The binder covers a patch of a glutaredoxin from Pseudomonadota that is built from both loops and helices. A loop carrying a tryptophan and a cysteine runs into a helix that begins with histidine and leucine. Around it lie several acidic side chains and another loop bearing a histidine and an arginine.

Target sequence: MFTLYGRGWCHLCDDMRDALAPLAAEFGVAVDHVDIDADPALVARYDEDVPVLLLDGVEVCRHRFDGAKVRAALALRR

The starting binder is an antibody Fv: VH: QVQLQQSGPELVRPGASVKMSCKASGYTFTDFVIHWVKQRPGQALEWIGMIYPYDGKITLNQKFRGKATLNVDKSSNTAYMQLSSLTSEDSAVYYCARSKSIRFYWGQGTTLTVSS VL: DIQMTQSPASLSASVGETVTITCRASENIGGFLTWYQQKQGKSPQLLVYNAAILAEGVPSRFSGSGSGTQFSLKINSLQPEDFGGYFCQHRNKNYVTFGGGTKLEVK

The predicted pose of the binder on its target:
């Protein structure tokens, strides 16, 4: 499962969500979208570093979508 | 240290144009949107528009179409705003600010005086 | 477009008093409201974001509340450094809107 940490009105967060969607669909992997502003611990941890993308709890990339890293991480799941 | 350093005060005549700058340091320039905001003396803040340095995409407040032109130079981490056809109504402090979401980090402001 | 109506436009108070400033949005904005302090001749300073979250380093005498269309900034036990300008802000991906501001002056 992907976890995408982001926040409202975040241009990079919107960009990563849009770039991830077709890859997640291609591999049949669910995406959990988490708004960090709902949890003070997440704000303390990530704040201005969003978006942060995890696959199965392991960080894959942050700030911008990295298709090569995402595909490599998906390949290791098998 | 995050810093937005704006260019110095400008004194210009009506009808002229002016270009002001906003140099960013202490963070990855392309990760944050740059906003421009106008404040006349004793008045409320007015949003001019924003530019996304990553791809140069611009969104302007309708009131400033034809008045303000926004640009960035990624090699120097600098945002620019040009104001054209200046009148006394353009006399104000102009702020740049960065954001990735709802929080703004503000520059110190550039004072523009349009006087005959 | 969303409009922000801020009140009062000006307010006189003494050190030690408690004051409240309000912002009303023309439509439901959830909790996406930010409060700034602005001293004369200076850039705005962040106080509160997401309606109620204090920015780092902001004294606990400041508090924000509200959701939907009605929002308040409360300052308990005013200090001399609290006099100045205050305004609210809302933004979405297409637009940024500011309240008209409140000038807080010493009585």
């Amino acid at each position: 499962m992907f976890t995408l940490y982001g926040r409202g009105w975040c241009h990079l967060c919107d960009d990563m969500r849009d770039a991830l969607a077709p890859l997640a669909a291609e591999f049949g992997v669910a995406v959990d979208h988490v708004d960090i502003d709902a949890d003070p611990a997440l704000v303390a941890r990530y704040d201005e570093d969003v978006p942060v993308l995890l696959l199965d709890g392991v960080e894959v990339c942050r700030h911008r979508f990295d298709g090569a890293k995402v595909r490599a991480a998906l390949a290791l799941r098998r | 240290q995050v810093q937005l350093q704006q260019s110095g005060p400008e004194l210009v005549r009506p009808g002229a144009s002016v270009k002001m700058s906003c140099k960013a340091s202490g963070y990855t320039f392309t990760d944050f949107v740059i906003h421009w905001v106008k404040q006349r003396p004793g008045q409320a803040l007015e949003w001019i528009g924003m530019i996304y340095p990553y791809d140069g995409k611009i969104t302007l407040n309708q009131k400033f179409r034809g008045k303000a032109t926004l640009n960035v130079d990624k090699s120097s981490n600098t945002a620019y705003m040009q104001l054209s056809s200046l009148t006394s109504e353009d006399s104000a402090v102009y702020y740049c600010a960065r954001s990735k979401s709802i929080r703004f980090y503000w520059g110190q402001g550039t004072t523009l005086t349009v006087s005959s | 477009d969303i409009q922000m109506t801020q009140s009062p436009a000006s307010l006189s108070a003494s050190v030690g008093e408690t004051v409240t400033i309000t912002c009303r949005a023309s439509e439901n904005i959830g909790g996406f409201l930010t409060w700034y302090q602005q001293k004369q001749g200076k850039s705005p300073q962040l106080l509160v974001y997401n309606a109620a979250i204090l920015a780092e380093g902001v004294p606990s005498r400041f508090s924000g509340s509200g959701s939907g269309t009605q929002f308040s900034l409360k300052i308990n036990s005013l200090q001399p450094e609290d006099f100045g300008g205050y305004f609210c802000q809302h933004r979405n991906k297409n637009y940024v809107t500011f309240g008209g501001g409140t000038k807080l002056e010493v009585k």

Residues are numbered sequentially along each chain, not by an antibody scheme. Binder residues carry VH or VL, and all others belong to the target. Every structure and outcome here comes from computer prediction, and none from an assay.

At the start, VH Lys100 of CDR-H3 reaches His11, Leu12, His63 and the backbone of Glu48 and Val50. VH Asp31, VH Arg98 and VH Arg103 form salt bridges with Arg64, Glu48 and Asp47, respectively. Trp9 is surrounded by VH Ile102, VL Phe32, VL Asn92 and VL Lys93. Each round is compared with the reference, the best design up to that point.

## Round 1: VL 53

Changing VL isoleucine 53 to leucine seems to hurt predicted binding. The isoleucine, in CDR-L2, only grazes Asp37, and the leucine variant cannot be placed reliably on the target. The two side chains differ only in branching, and so faint a contact does not explain the loss. The starting design remains the reference.

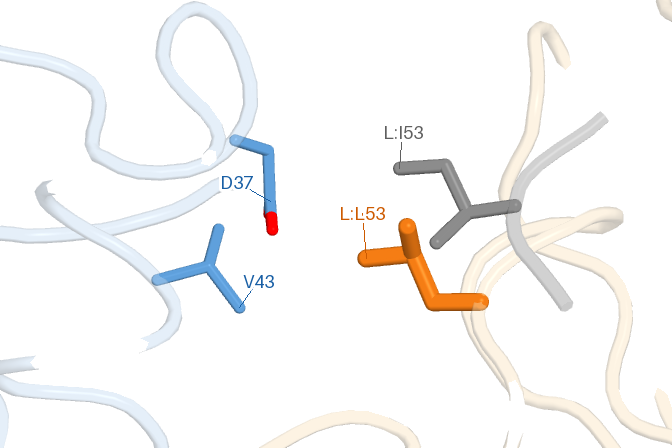
VL isoleucine 53 to leucine near Asp37 and Val43, with the old side chain in gray, the new one in orange and target residues in blue. Only one of the repeated predictions is pictured each time, with dashes for its possible hydrogen bonds; the text counts only contacts that most of the models share.

## Round 2: VH 103 and VL 32

Engineered into the reference together, VH arginine 103 to lysine and VL phenylalanine 32 to leucine tighten predicted binding. In CDR-H3, the lysine keeps the salt bridge to Asp47 and also lies against Glu48, so a positive charge still faces this acidic stretch. In CDR-L1, the smaller leucine leaves Gly8 and Trp9 and touches Asp37.

Nearby, VH Ser101 moves from Arg7 and Cys10 to Asp47, VL Ile53 meets Val43, and VH Asp55 comes close to the like-charged Asp15. The gain may reflect a better fit along the acidic residues, though neither change can be credited alone. Both carry forward into the new reference.

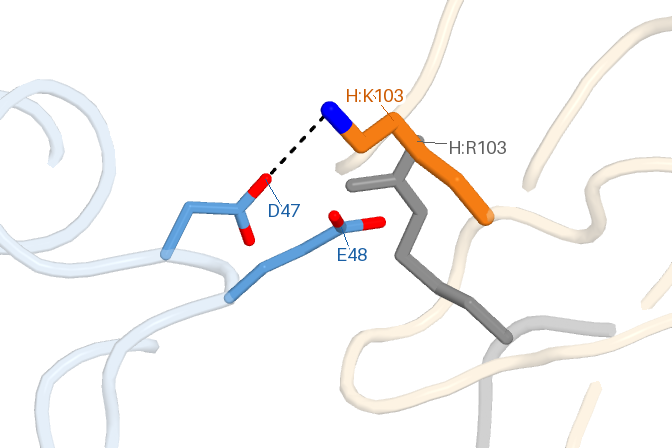
VH arginine 103 to lysine beside Asp47 and Glu48.

## Round 3: VH 55 and VL 93

With VH aspartate 55 changed to asparagine and VL lysine 93 to arginine, predicted affinity falls. The asparagine, in CDR-H2, removes the negative charge near Asp15 but makes no lasting contact. In the reference, VL Lys93 of CDR-L3 rests on Trp9 and forms a salt bridge with Asp14. Arginine does the same, but also brings its charge close to Arg17.

That repulsion may contribute, as may the contacts that VL Leu32 and VL Asn50 lose with Asp37. Neither change is kept.

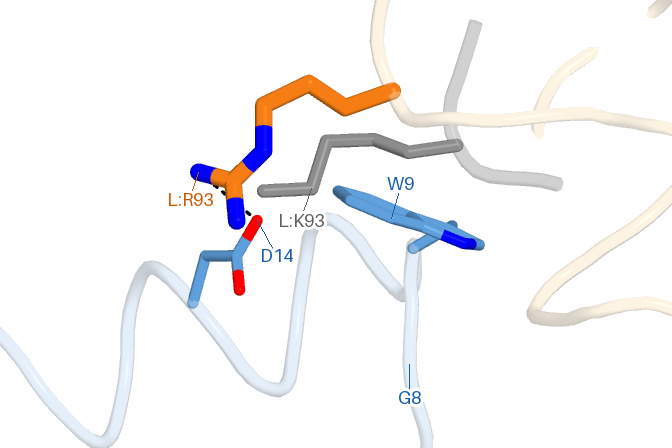
VL lysine 93 to arginine with Gly8, Trp9 and Asp14.

## Round 4: VH 52 and VL 93

Pairing VH tyrosine 52 to isoleucine with VL lysine 93 to tyrosine seems to do little to predicted binding. VH Tyr52, in CDR-H2, lies against His11 and Leu12 and hydrogen bonds to Arg64, while isoleucine retains only the His11 contact. The new VL tyrosine packs against Trp9, His11 and Asp14, and replaces the salt bridge to Asp14 with a hydrogen bond.

A gain at one site could be offsetting a loss at the other, or both changes could be neutral. The reference stays as it is.

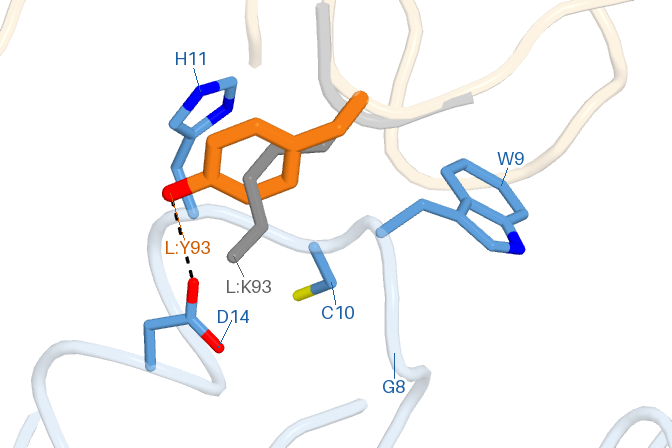
VL lysine 93 to tyrosine with the target stretch from Gly8 to His11, and Asp14.

## Round 5: VL 93

Made on its own, VL lysine 93 to arginine greatly loosens predicted binding and is not kept. No dependable pose emerges to compare with the lysine's contacts on Trp9 and Asp14. Positive charge alone is evidently not enough here. The broad guanidinium group may fit poorly, or may meet Arg17 as in round 3.

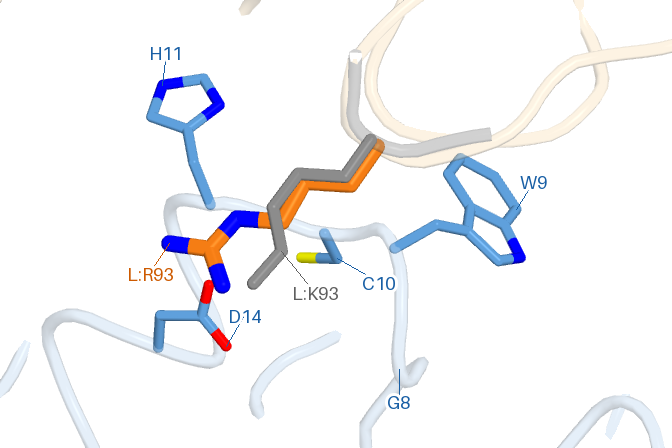
VL lysine 93 to arginine, laid onto the earlier design's pose, near Trp9, His11 and Asp14.

## Round 6: VH 54

With VH tyrosine 54 changed to tryptophan, predicted affinity holds steady. Both rings lie against Arg64 from CDR-H2. An aromatic face is a good partner for arginine, and the larger ring appears to add nothing to what tyrosine supplies. The reference keeps its tyrosine.

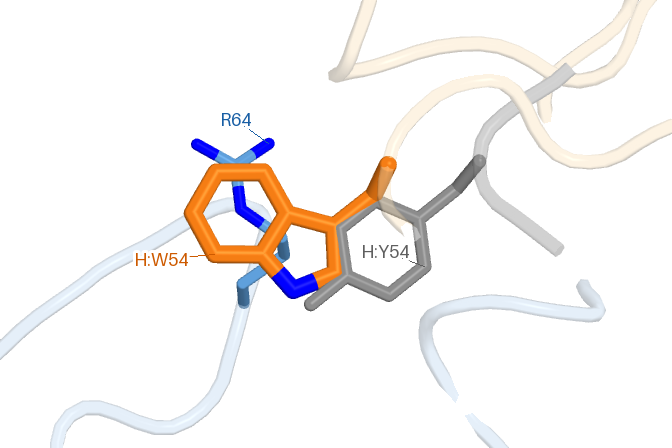
VH tyrosine 54 to tryptophan beside Arg64.

## Round 7: VH 55

Taken alone, the change of VH aspartate 55 to asparagine seems to hurt predicted binding. Removing a negative charge near Asp15 ought to relieve repulsion, yet the variant's position on the target becomes uncertain. The contacts do not explain this, though the aspartate might help shape its own loop. It stays in the reference.

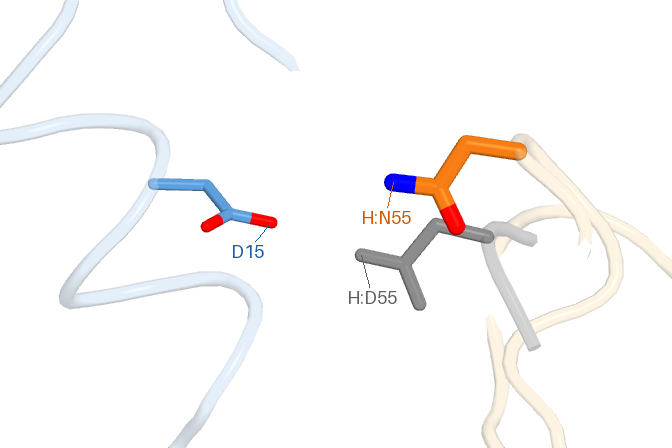
VH aspartate 55 to asparagine near Asp15.

## Round 8: VL 52 and VL 93

Built into the reference, VL alanine 52 to asparagine and VL lysine 93 to arginine loosen predicted binding. The alanine, in CDR-L2, has no persistent contact with the target, whereas the lysine engages Trp9 and Asp14. The variant gives no trustworthy pose. Since the arginine is unfavorable by itself, the loss says little about the asparagine, and both are dropped.

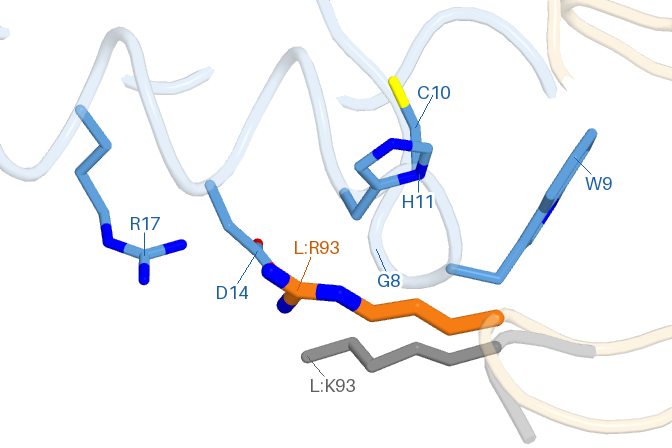
VL lysine 93 to arginine, laid onto the earlier design's pose, near Trp9, Asp14 and Arg17.

## Round 9: VH 54 and VH 100

With VH tyrosine 54 changed to glutamate and VH lysine 100 to tryptophan, predicted affinity falls sharply. Glutamate could in principle pair with Arg64, but it gives up the ring that rests there. VH Lys100 lies along Leu12 and Glu48 and hydrogen bonds to His63, a role that a bulky, uncharged indole is unlikely to fill. The complex is too uncertain to show which change does the damage, and neither is kept.

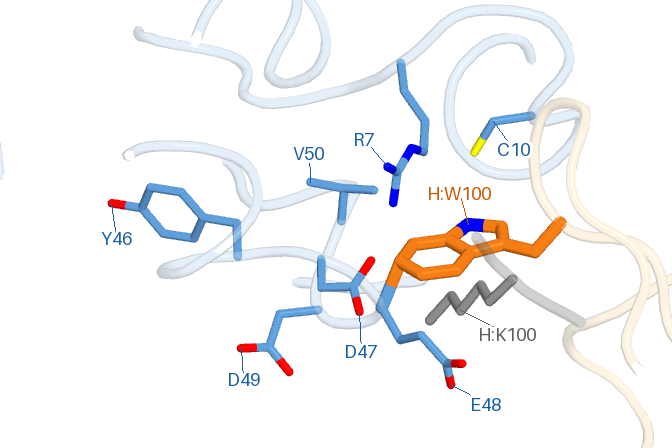
VH lysine 100 to tryptophan with Arg7, Cys10 and the target stretch from Tyr46 to Val50.

## Round 10: VL 49 and VL 93

Together, VL tyrosine 49 to leucine and VL lysine 93 to methionine seem to hurt predicted binding badly. The framework tyrosine only brushes Val43 and Asp47. Methionine resembles lysine in length but cannot form a salt bridge with Asp14. Losing that polar contact is a plausible cause, but without a reliable pose or separate variants it remains a guess. The reference is unchanged.

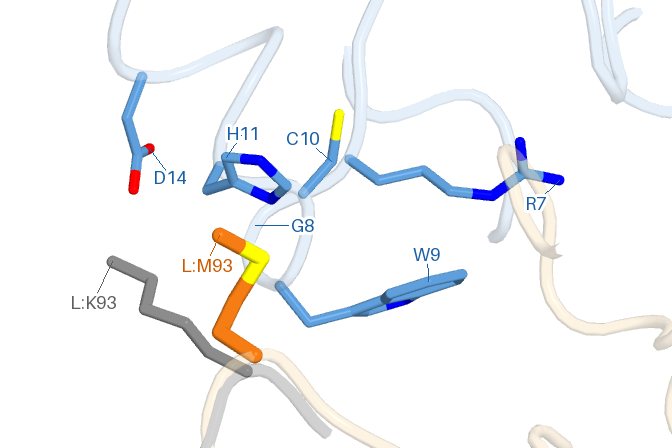
VL lysine 93 to methionine, laid onto the earlier design's pose, near Trp9, His11 and Asp14.

## Round 11: VL 93

Engineered into the reference, VL lysine 93 to asparagine greatly loosens predicted binding and is discarded. The model finds no convincing placement for it. Asparagine is polar but short, so it probably cannot both lie along Trp9 and reach Asp14, as lysine does here and tyrosine does in round 4.

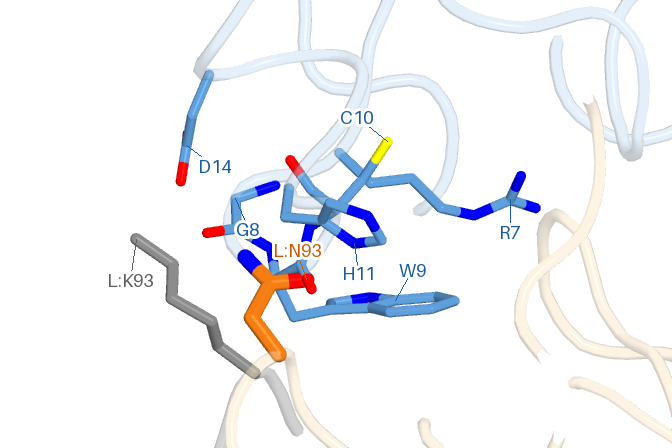
VL lysine 93 to asparagine, laid onto the earlier design's pose, near Trp9, His11 and Asp14.

## Round 12: VH 31 and VL 93

With VH aspartate 31 changed to leucine and VL lysine 93 to phenylalanine, predicted affinity drops steeply. The first change takes away CDR-H1's charged partner for Arg64, the second takes away the partner for Asp14, and no clear pose remains. Phenylalanine lacks the hydroxyl that lets tyrosine hydrogen bond in round 4. That may matter, but the accompanying changes differ, so the comparison is loose. Neither change is kept.

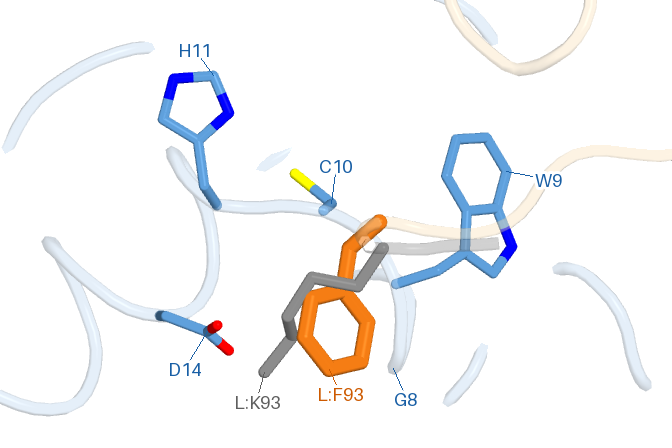
VL lysine 93 to phenylalanine, laid onto the earlier design's pose, near Trp9, His11 and Asp14.

## Round 13: VL 31

Changing VL glycine 31 to leucine seems to leave predicted binding about where it is. The glycine, in CDR-L1, makes no regular contact, and leucine only skims Asp37. Elsewhere, VH Tyr52 gains a hydrogen bond to Asp15, while VH Ser101 leaves Asp47. This edge of the interface appears to have room for a larger side chain without rewarding it, and the glycine stays.

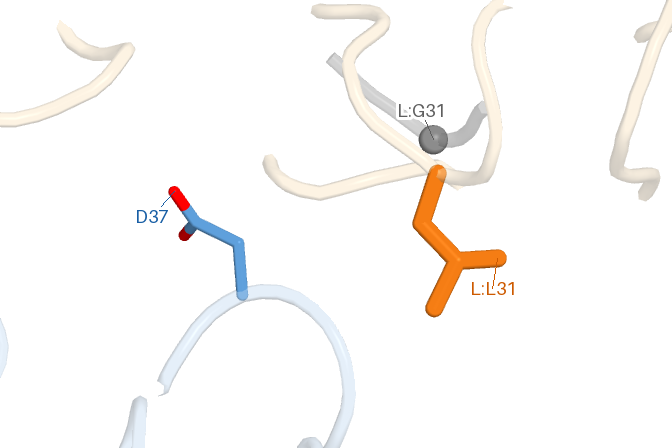
VL glycine 31 to leucine near Asp37.

## Round 14: VH 104

Introduced into the reference, VH phenylalanine 104 to asparagine greatly tightens predicted binding. Neither side chain makes a sustained contact from this CDR-H3 position, but the binder's pose shifts. VH Asp31 gains a hydrogen bond to His63, VH Val33 packs against Leu12, and VH Met50 meets His11 as VH Tyr52 leaves it. VH Asp55 moves away from Asp15, and VH Lys103 loses its salt bridge to Asp47.

The effect is presumably indirect: replacing a bulky ring with a small polar group may let CDR-H3 settle differently and reseat the whole Fv. This variant becomes the reference.

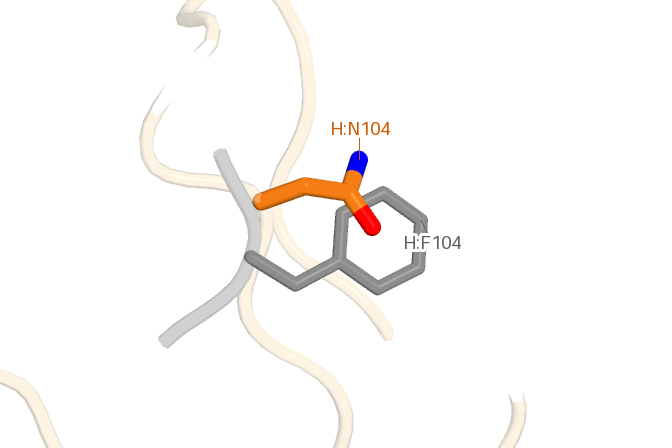
VH phenylalanine 104 to asparagine, with no target residue close enough to be drawn.

## Round 15: VH 100 and VL 49

With VH lysine 100 changed to threonine and VL tyrosine 49 to serine, predicted affinity falls. In the new reference, VH Lys100 packs against Cys10, Leu12 and Val50, and hydrogen bonds to His63 and the backbone of Glu48 and Val50. The short threonine reaches only Asp47 and Glu48. VL Tyr49 now lies against Trp9 and Asp37, and serine loses both contacts.

The pose shifts again, undoing the contacts that VH Asp31, VH Val33 and VH Met50 gain in round 14. New hydrogen bonds from VH Ser101 to Arg7 and Asp37 apparently do not compensate. Either shortened side chain could be responsible, and both are set aside.

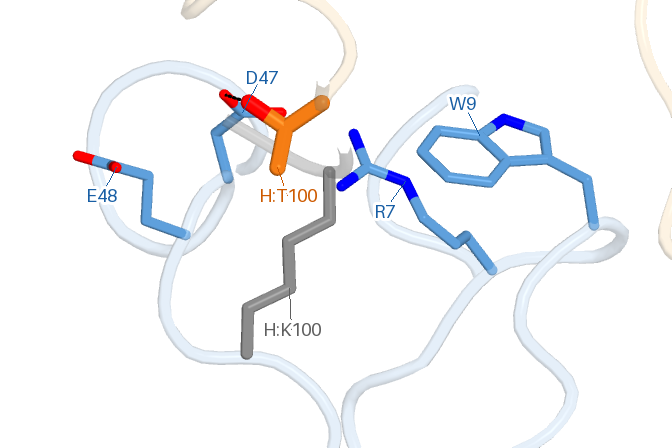
VH lysine 100 to threonine with Arg7, Trp9, Asp47 and Glu48, the old binder laid onto the new pose.

## Round 16: VH 32 and VL 91

Combining VH phenylalanine 32 to arginine with VL arginine 91 to glutamine seems to hurt predicted binding severely. In CDR-H1, the new arginine keeps the contact with Glu48 and adds a salt bridge and a hydrogen bond to its backbone. In CDR-L3, VL Arg91 hydrogen bonds to the backbone of Gly8 and Trp9, lies along Trp9, Cys10 and His11, and pairs with Asp14. Glutamine stays on Trp9 and His11 but loses Gly8, Cys10 and the salt bridge.

VH Lys100 also loses its hydrogen bond to His63. These losses may outweigh the new salt bridge, or the added arginine may itself disturb its neighbors. Neither change is kept.

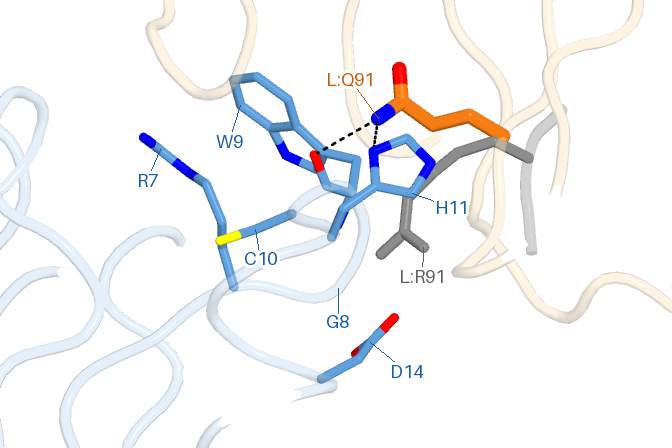
VL arginine 91 to glutamine with the target stretch from Arg7 to His11, and Asp14.

## The resulting design

The best design is the reference from round 14: VH: QVQLQQSGPELVRPGASVKMSCKASGYTFTDFVIHWVKQRPGQALEWIGMIYPYDGKITLNQKFRGKATLNVDKSSNTAYMQLSSLTSEDSAVYYCARSKSIKNYWGQGTTLTVSS VL: DIQMTQSPASLSASVGETVTITCRASENIGGLLTWYQQKQGKSPQLLVYNAAILAEGVPSRFSGSGSGTQFSLKINSLQPEDFGGYFCQHRNKNYVTFGGGTKLEVK

It carries VH arginine 103 to lysine, VH phenylalanine 104 to asparagine and VL phenylalanine 32 to leucine. It is predicted to bind far better than the starting Fv, and its interface is modelled with confidence.

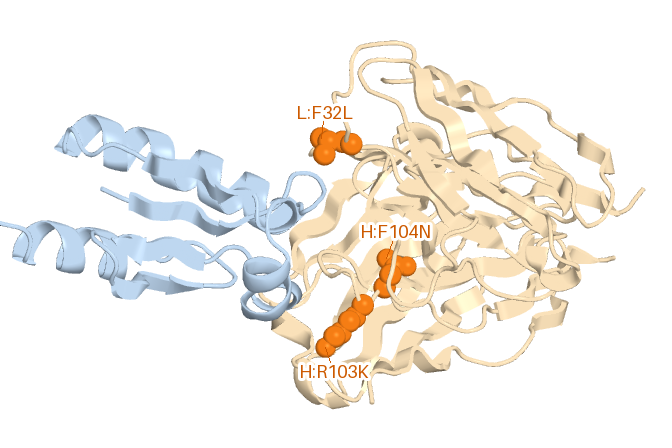
The whole final complex, with the target in pale blue, the binder in pale orange and the side chains that differ from the start as orange spheres.

## What the predictions favor

The predictions favor long, positively charged side chains at the center of this site. VH Lys100 stretches past Cys10, Leu12 and Val50, VH Arg98 pairs with Glu48, and VL Arg91 follows the Trp9 loop to Asp14. VL Lys93 pairs with Asp15 and Asp18 in the final pose. Around them, Trp9 is met by VH Ile102 and VL Tyr49, and His11 and Leu12 by the hydrophobic VH Met50, VH Val33 and VH Tyr52. Arg64 is matched with an acid at VH 31 and an aromatic ring at VH 54, where tyrosine and tryptophan do about equally well.

The clearest changes to avoid are arginine or asparagine at VL 93 and asparagine at VH 55, each unfavorable alone, as is leucine at VL 53 in the starting design. Replacing VH Lys100, VH Asp31, VL Arg91 or VL Tyr49 also looks risky, though that evidence comes only from paired changes. Extra bulk at VH 54 or VL 31 brings no predicted benefit. Behind the contact surface, the predictions strongly prefer asparagine to phenylalanine at VH 104, probably because of how it seats the residues that do touch the target.